Nanobody edits against a Micromonosporaceae N-acetyltransferase

This site on a Micromonosporaceae N-acetyltransferase mixes arginines, acidic side chains and aromatic rings across neighbouring helices and strands. A binder has to cover the nonpolar parts while finding partners for charges of both signs. All structures and binding effects here come from computation, and none is a laboratory measurement.

Target sequence: MRVRPATVEDAAAIATVHVRTWQLTYRNQIPQVYLEQLDVTTRREQWQRRLRTRPAAVVLVLEHETAGVVGFVAAEAGEVQAIYILPAFQGRGGGRRLMSAALDALRAGGDEGATLWVLATNEPARRFYEAGGWHPDGTTRTEDFGGEPVEELRYRRRSTIAE

Starting nanobody: QVQLVETGGGLVQTGGSLRLSCKASGRTSDIYAVGWFRQAPGKERDFVAKIDFIERVTTYADSVKGRFTISRDNASNMVYLLMNNLKPEDTAVYYCAAAVTFVEDLTNEKLYDYWGQGTQVTVSS

A model of the two together, with the target as the first chain:
Amino acid sequence: MRVRPATVEDAAAIATVHVRTWQLTYRNQIPQVYLEQLDVTTRREQWQRRLRTRPAAVVLVLEHETAGVVGFVAAEAGEVQAIYILPAFQGRGGGRRLMSAALDALRAGGDEGATLWVLATNEPARRFYEAGGWHPDGTTRTEDFGGEPVEELRYRRRSTIAE
Amino acid sequence: QVQLVETGGGLVQTGGSLRLSCKASGRTSDIYAVGWFRQAPGKERDFVAKIDFIERVTTYADSVKGRFTISRDNASNMVYLLMNNLKPEDTAVYYCAAAVTFVEDLTNEKLYDYWGQGTQVTVSS
């Protein structure tokens, strides 16, 4: 598997990864009614617009030799906004490579550190971030997914250019 | 291509309520989300609340959770911030902002594309 910049032609594959990973990862954390209404066609159009109109944004894909795009990372404004890999392709180092490439790109754009948000209940993701040098910074928020409040934690990672 | 106008600010006593309004005009069909931010004198601008228009997720800063409610009226292109149980620490200029591109975290002010001029809210003891 390799990491490369996304193009507008990747929007459909990114949207599929995004929607399917949400539906599987958050099954017991976010209301099922909300997850079931997620629409790949709508998300594809949103990704097409994002890829055309935000040239400062970092969007990278994880590409498998035979399966195509199986993961992605999106980062902008000192923040890793999304990192997802299809479950069948997790645990193979792809997540670490996506994250490393996103952080390098943020640093090249002038950001000295980065933040991200994670659901408090998403223990596997929190372990992944902590193993990668991320730490909770004490900031939290609550998102309401159709009447169900979900707590999220902000994680922070400092620039490692000196390391 | 999008203009935002805040109204409803003013002077209110501690424990009181205000409702702020954000009216969008121009290419409003492009709007993905509206957020409210506030800036107290001598402080950085802080996130207050946001609502996205497609997935209908609302997000609140912990400092206003349970006291403030963000809502949208699709017919009038209005977004409201109902502020209950106001405290002196809520005193600030309140700004509405619009994002026209889908992004996952809209608590980050740098990801909003259009901004209103702001409306003053003053909470007296």

Numbering runs sequentially along each chain, with no antibody scheme applied. The nanobody's CDR3 loop lies between the target's helices and strands, while CDR2 and the adjoining framework run along the target strand from T140 to F145. Edits are always to the binder. Each mutant is made from, and compared with, the reference: the best design so far, initially the starting nanobody.

The affinity of the mutant with T58K in CDR2 and T107S in CDR3 is estimated to be higher than that of the reference. Position 58 hydrogen-bonds to target D144 backbone to backbone, which lysine does as well as threonine. S107 keeps the hydrogen bond to target R141 but gives up threonine's packing against it. These contacts do not explain the gain, and neither edit can be credited alone. Both are carried forward.

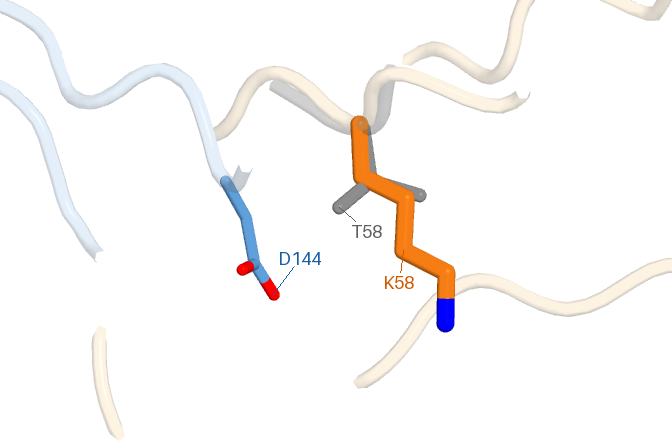
T58K beside target D144, with the old side chain in gray, the new one in orange and target residues in blue. Only one of the repeated predictions is pictured each time, with dashes for its possible hydrogen bonds; the description keeps to bonds found in a majority of the models.

Relative to the reference, D113Y in CDR3 makes the predicted interaction weaker. The aspartate forms a salt bridge with target R54, whereas the tyrosine finds no steady partner, and binder V103 also stops packing on that arginine. Losing the charge pair is the likely cost, so D113 stays.

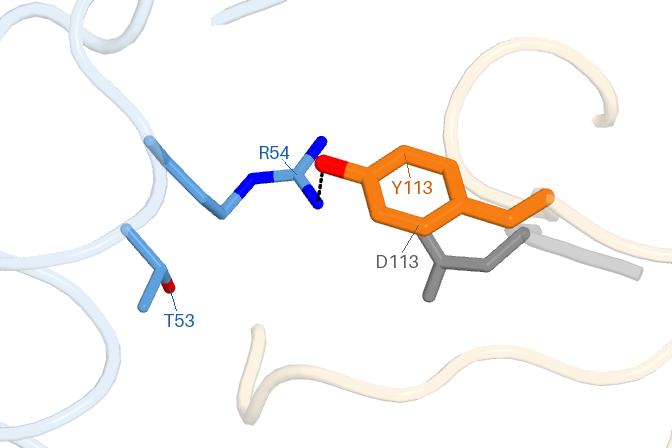
D113Y with target T53 and R54.

Together, I54V in CDR2 and L111I in CDR3 are predicted to be neutral with respect to affinity. Either side chain at binder position 54 only grazes target T42 and Q46. L111 packs against target E76 and A77, while the isoleucine makes just glancing contact, perhaps offset by new packing of binder V103 on target Q81. The reference is unchanged.

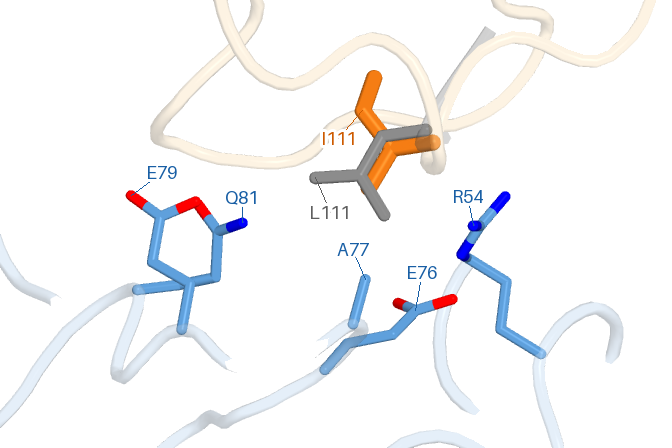
L111I with target R54, E76, A77, E79 and Q81.

In terms of predicted binding, I54D with V103I makes the binder superior to the reference. I103, in CDR3, keeps valine's packing on target R50 and R54, and its extra carbon extends the contact to Q81. Binder D54 only brushes target Q46, and binder T101 loses its hydrogen bond to target T53. Fuller packing at 103 is a plausible cause, though the edits are not separated. Both enter the reference.

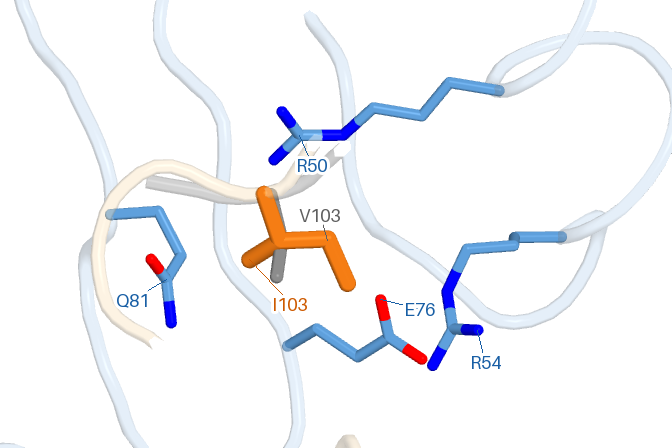
V103I with target R50, R54, E76 and Q81.

The R56N, I103D mutant's affinity is estimated to be lower than the reference's. Position 56, in CDR2, hardly meets target D144 before or after. D103 gains a salt bridge with target R50 and a hydrogen bond to Q81, but gives up packing on the arginines and sits near the like charge of target E76. That trade probably costs more than it returns, and neither edit is kept.

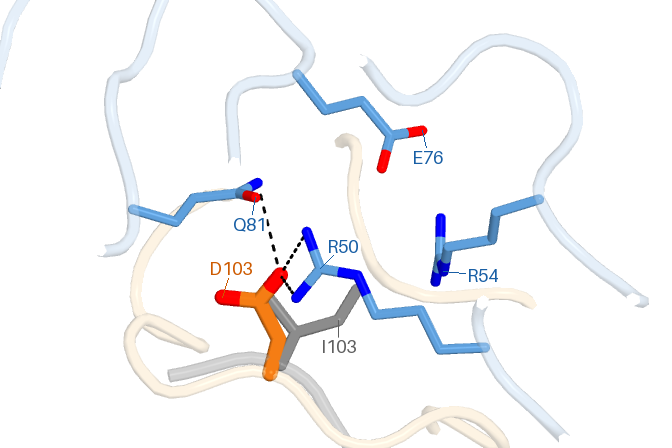
I103D with target R50, R54, E76 and Q81.

F102S and D113I, both in CDR3, make the predicted interaction far weaker. In the reference, F102 nestles among target H18, R43, Q46 and W47, with its backbone hydrogen-bonded to R50. The edits remove both that ring and the charge pairing with target R54. The mutant cannot be placed reliably on the target, so its contacts are unknown, and it is dropped.

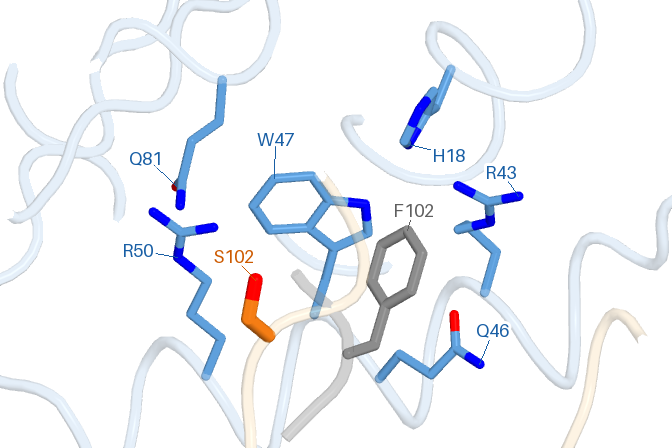
F102S with target H18, R43, Q46, W47, R50 and Q81.

The CDR3 pair V100I and N108K is computed to leave affinity about unchanged. I100 makes a backbone hydrogen bond to target R49, which the valine only skims in the reference. K108 keeps asparagine's bond to the backbone of target A77 but loses the one to E79, with no salt bridge in its place, and binder S107 lets go of target R141. Gains and losses may cancel, and the reference stands.

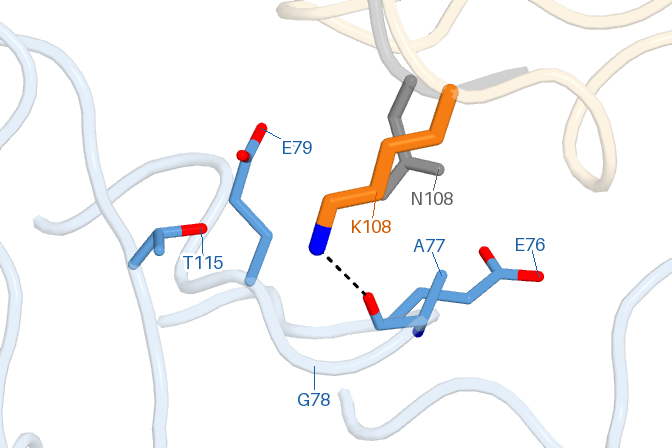
N108K with target E76, A77, G78, E79 and T115.

F102Y with L111Q is expected to make the binder far inferior to the reference. Tyrosine packs on the same target residues as phenylalanine and adds a hydrogen bond to R43, but the backbone bond to R50 disappears. Q111 exchanges packing on target E76 and A77 for a hydrogen bond to E79. Both edits put polar groups where nonpolar side chains sat, and either could be responsible. Neither is retained.

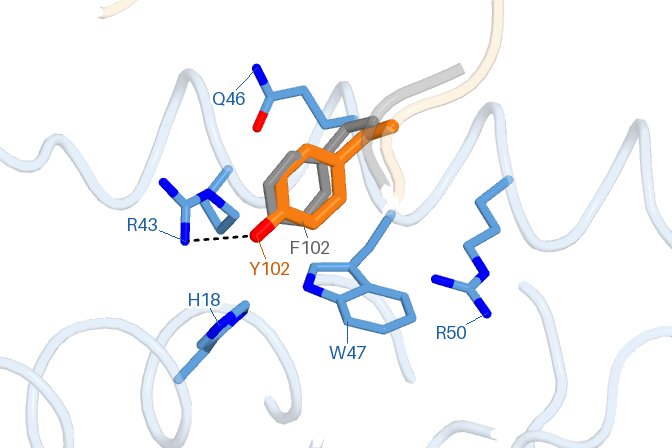
F102Y with target H18, R43, Q46, W47 and R50.

With V57W in CDR2 and I103W, estimated affinity falls below that of the reference. V57 rests on target Y34, E143 and F145; the tryptophan keeps F145 and reaches W22 but leaves the others. W103 adds target E76 to isoleucine's contacts, while neighbouring binder E104 shifts away from target R50, Q81 and A82. The large rings may fit less well, and the mutant is set aside.

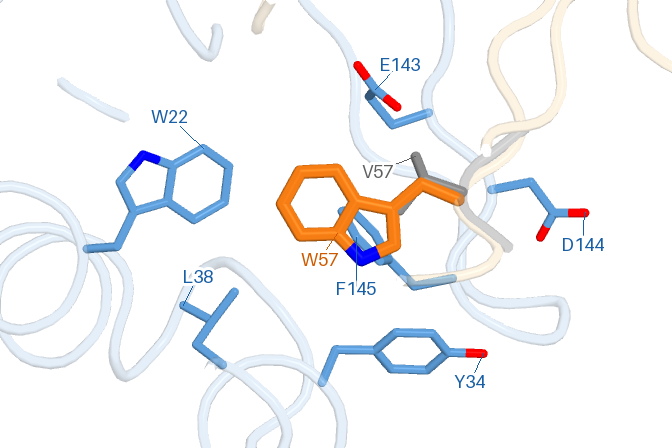
V57W with target W22, Y34, L38, E143, D144 and F145.

Relative to the reference, F102Y with N108G makes the modelled interaction much weaker. Y102 again hydrogen-bonds to target R43, now losing both the packing on W47 and the backbone bond to R50. Glycine at 108 gives up asparagine's hydrogen bonds to target A77 and E79. The recurring tyrosine is suspect, though the glycine may contribute. Both edits are discarded.

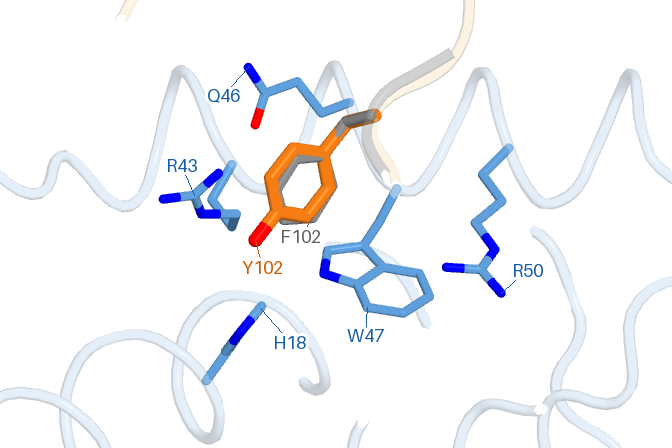
F102Y with target H18, R43, Q46, W47 and R50.

The CDR3 edits D105H and D113Y are predicted to reduce affinity. D105 forms a salt bridge with target R141 and bonds to W117 and Q81, but lies close to the like charge of E79. Histidine avoids that repulsion, packing on W117 and R141 and hydrogen-bonding to the latter. Y113 now touches and hydrogen-bonds to target R54, without a salt bridge. Since D113Y is unfavorable alone, the histidine's effect is unclear. The reference stays.

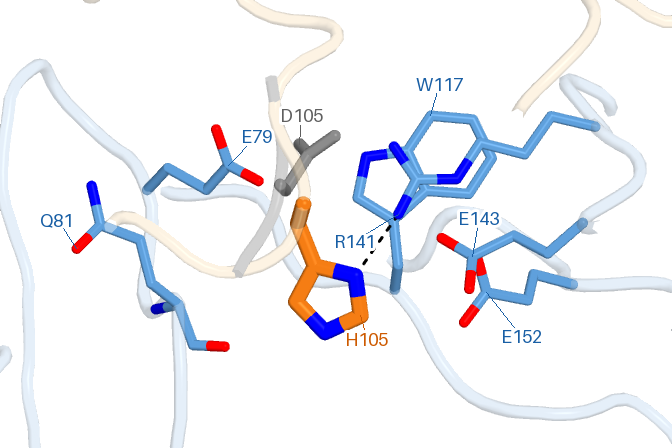
D105H with target E79, Q81, W117, R141, E143 and E152.

For predicted binding, D54L with F102L leaves the binder far behind the reference. Binder L54 gains packing on target T42. L102 keeps the backbone bond to target R50 and the packing on R43, Q46 and W47, but no longer reaches H18, and binder E55 loses its hydrogen bond to target Y34. Leucine probably fills the pocket less well than a flat ring, although the edit is not isolated. Neither is adopted.

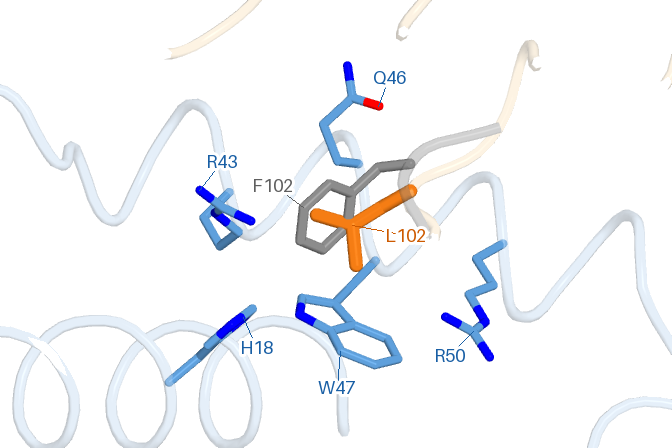
F102L with target H18, R43, Q46, W47 and R50.

The D105S mutant's affinity is estimated to exceed that of the reference. Serine gives up the salt bridge but hydrogen-bonds to both target E79 and R141. A hydroxyl can donate and accept, so it likely suits this spot between opposite charges better than a carboxylate that repels one of them. Binder E104 trades its salt bridge with target R50 for hydrogen bonds to H18 and W22, a shift also seen in mutants predicted to be weaker. D105S joins the reference.

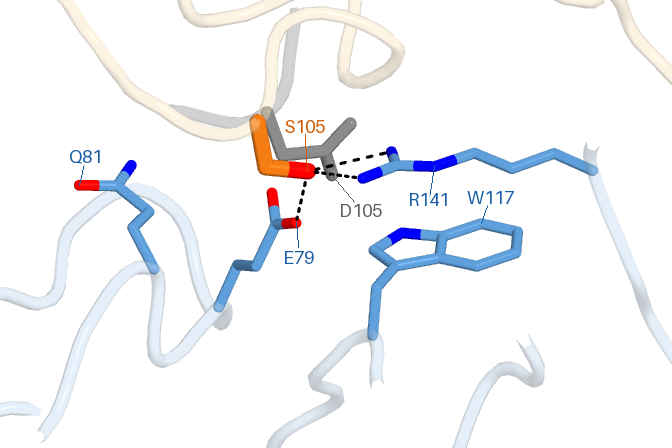
D105S with target E79, Q81, W117 and R141.

F102W makes the predicted interaction neither stronger nor weaker. Tryptophan packs on target H18, R43, Q46 and W47 as phenylalanine does, though without the backbone bond to R50. The pocket apparently accepts a larger ring, and that bond seems dispensable. F102 remains.

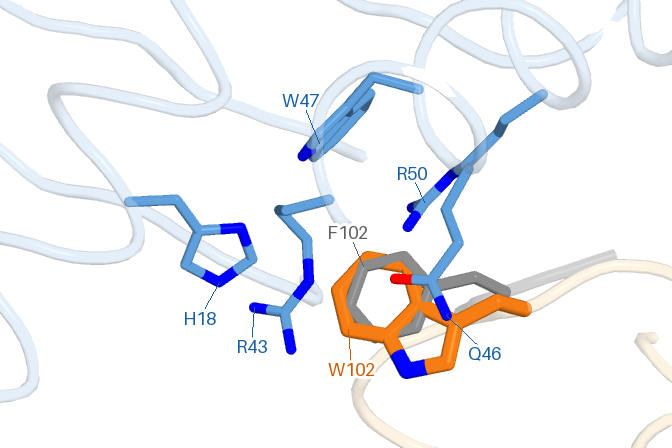
F102W with target H18, R43, Q46, W47 and R50.

T59F in CDR2 together with F102Y sharply reduces computed affinity. F59 packs on target R141 and E143, as the threonine does. Y102 loses target W47 and the backbone bond to R50, and binder I103 also comes off R50. Every mutant with Y102 fares much worse, suggesting that the pocket tolerates its hydroxyl poorly, although tyrosine is never tested alone. The edits are not kept.

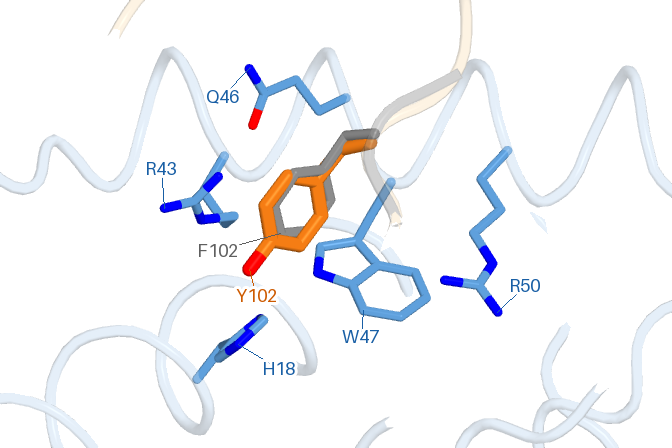
F102Y with target H18, R43, Q46, W47 and R50.

L111Q with D113L is expected to make the binder markedly inferior to the reference. Q111 swaps packing on target E76 for a hydrogen bond to E79, and L113 has no lasting contact where aspartate paired with target R54. The missing salt bridge fits the earlier results at 113, and the glutamine may add to the loss. The reference is retained.

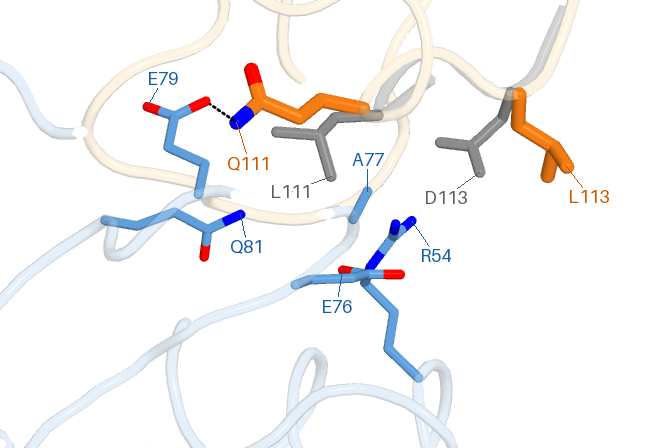
L111Q and D113L with target R54, E76, A77, E79 and Q81.

The S107I mutant's estimated affinity is lower than the reference's. Isoleucine packs on target W117 and R141 but cannot make serine's hydrogen bond to R141. In CDR2, binder E55 also loses target Y34 and R43, while binder R56 moves onto target Y34 and Q37. Either the lost hydroxyl or this rearrangement could explain the drop, and S107 stays.

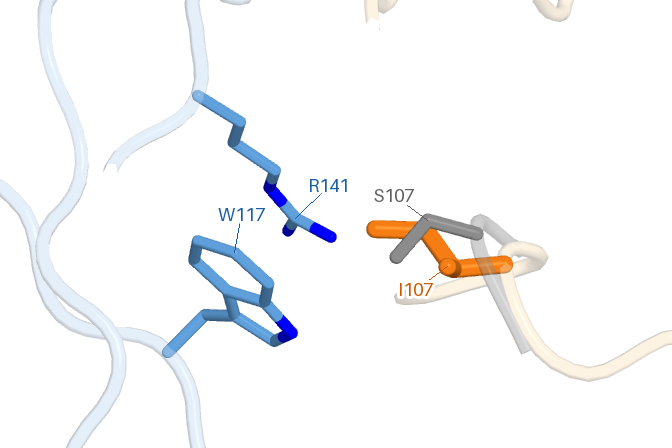
S107I with target W117 and R141.

Relative to the reference, D54V with S105L makes the predicted interaction far weaker. Binder V54 makes only light contact with target T42 and Q46. L105 packs on target R141 and bonds to it through the backbone, but loses serine's bond to E79, as does binder N108. A nonpolar side chain between these charges is the likelier cause, and neither edit is carried forward.

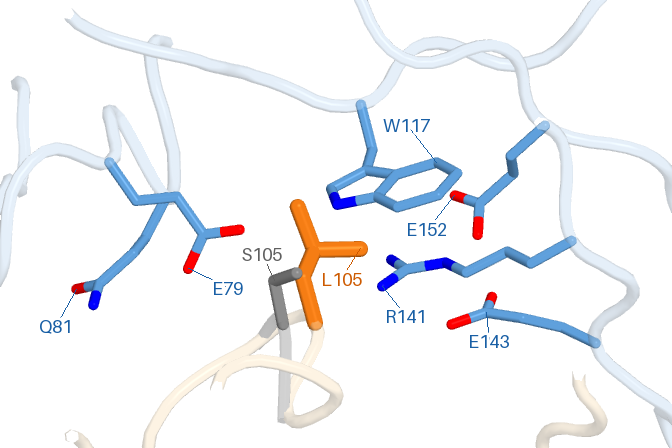
S105L with target E79, Q81, W117, R141, E143 and E152.

The best design overall carries I54D, T58K, V103I, D105S and T107S. It is predicted to bind far better than the starting nanobody, with a confidently modelled interface.

Final sequence: QVQLVETGGGLVQTGGSLRLSCKASGRTSDIYAVGWFRQAPGKERDFVAKIDFDERVKTYADSVKGRFTISRDNASNMVYLLMNNLKPEDTAVYYCAAAVTFIESLSNEKLYDYWGQGTQVTVSS

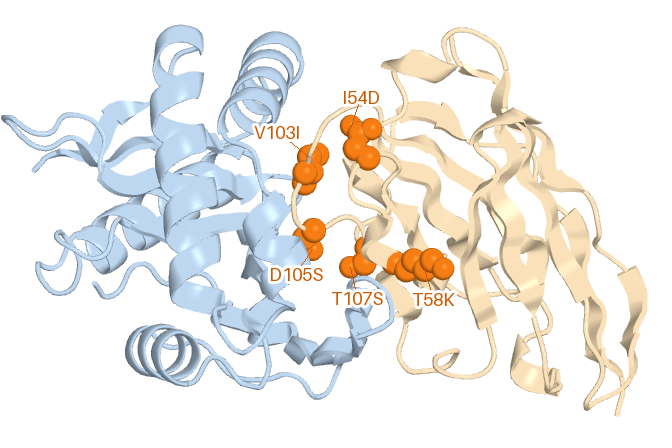
The final complex, with the target in pale blue, the binder in pale orange and side chains that differ from the start as orange spheres.

The predictions favor an interface carried by CDR3. Binder position 102 wants phenylalanine or tryptophan against target H18, R43, Q46 and W47, and 103 suits a medium-sized nonpolar side chain such as isoleucine against target R50, R54 and Q81. Small hydroxyl side chains suit 105, between target E79 and R141, and 107, beside R141. Aspartate is favored at 113, opposite target R54. In the final model, binder E104 bonds to target H18, W22 and Y84, binder E55 pairs with target R43, and the backbone at binder 58 and 60 holds the target strand, though none of these contacts is tested directly.

The predictions argue against removing the charge at 113 or placing isoleucine at 107. On the less direct evidence of paired edits, they also disfavor tyrosine, leucine or serine at 102, aspartate at 103, tryptophans at 57 and 103 together, leucine at 105 and glutamine at 111. Near this target's mixed charges, a salt bridge is best judged together with any like charge beside it.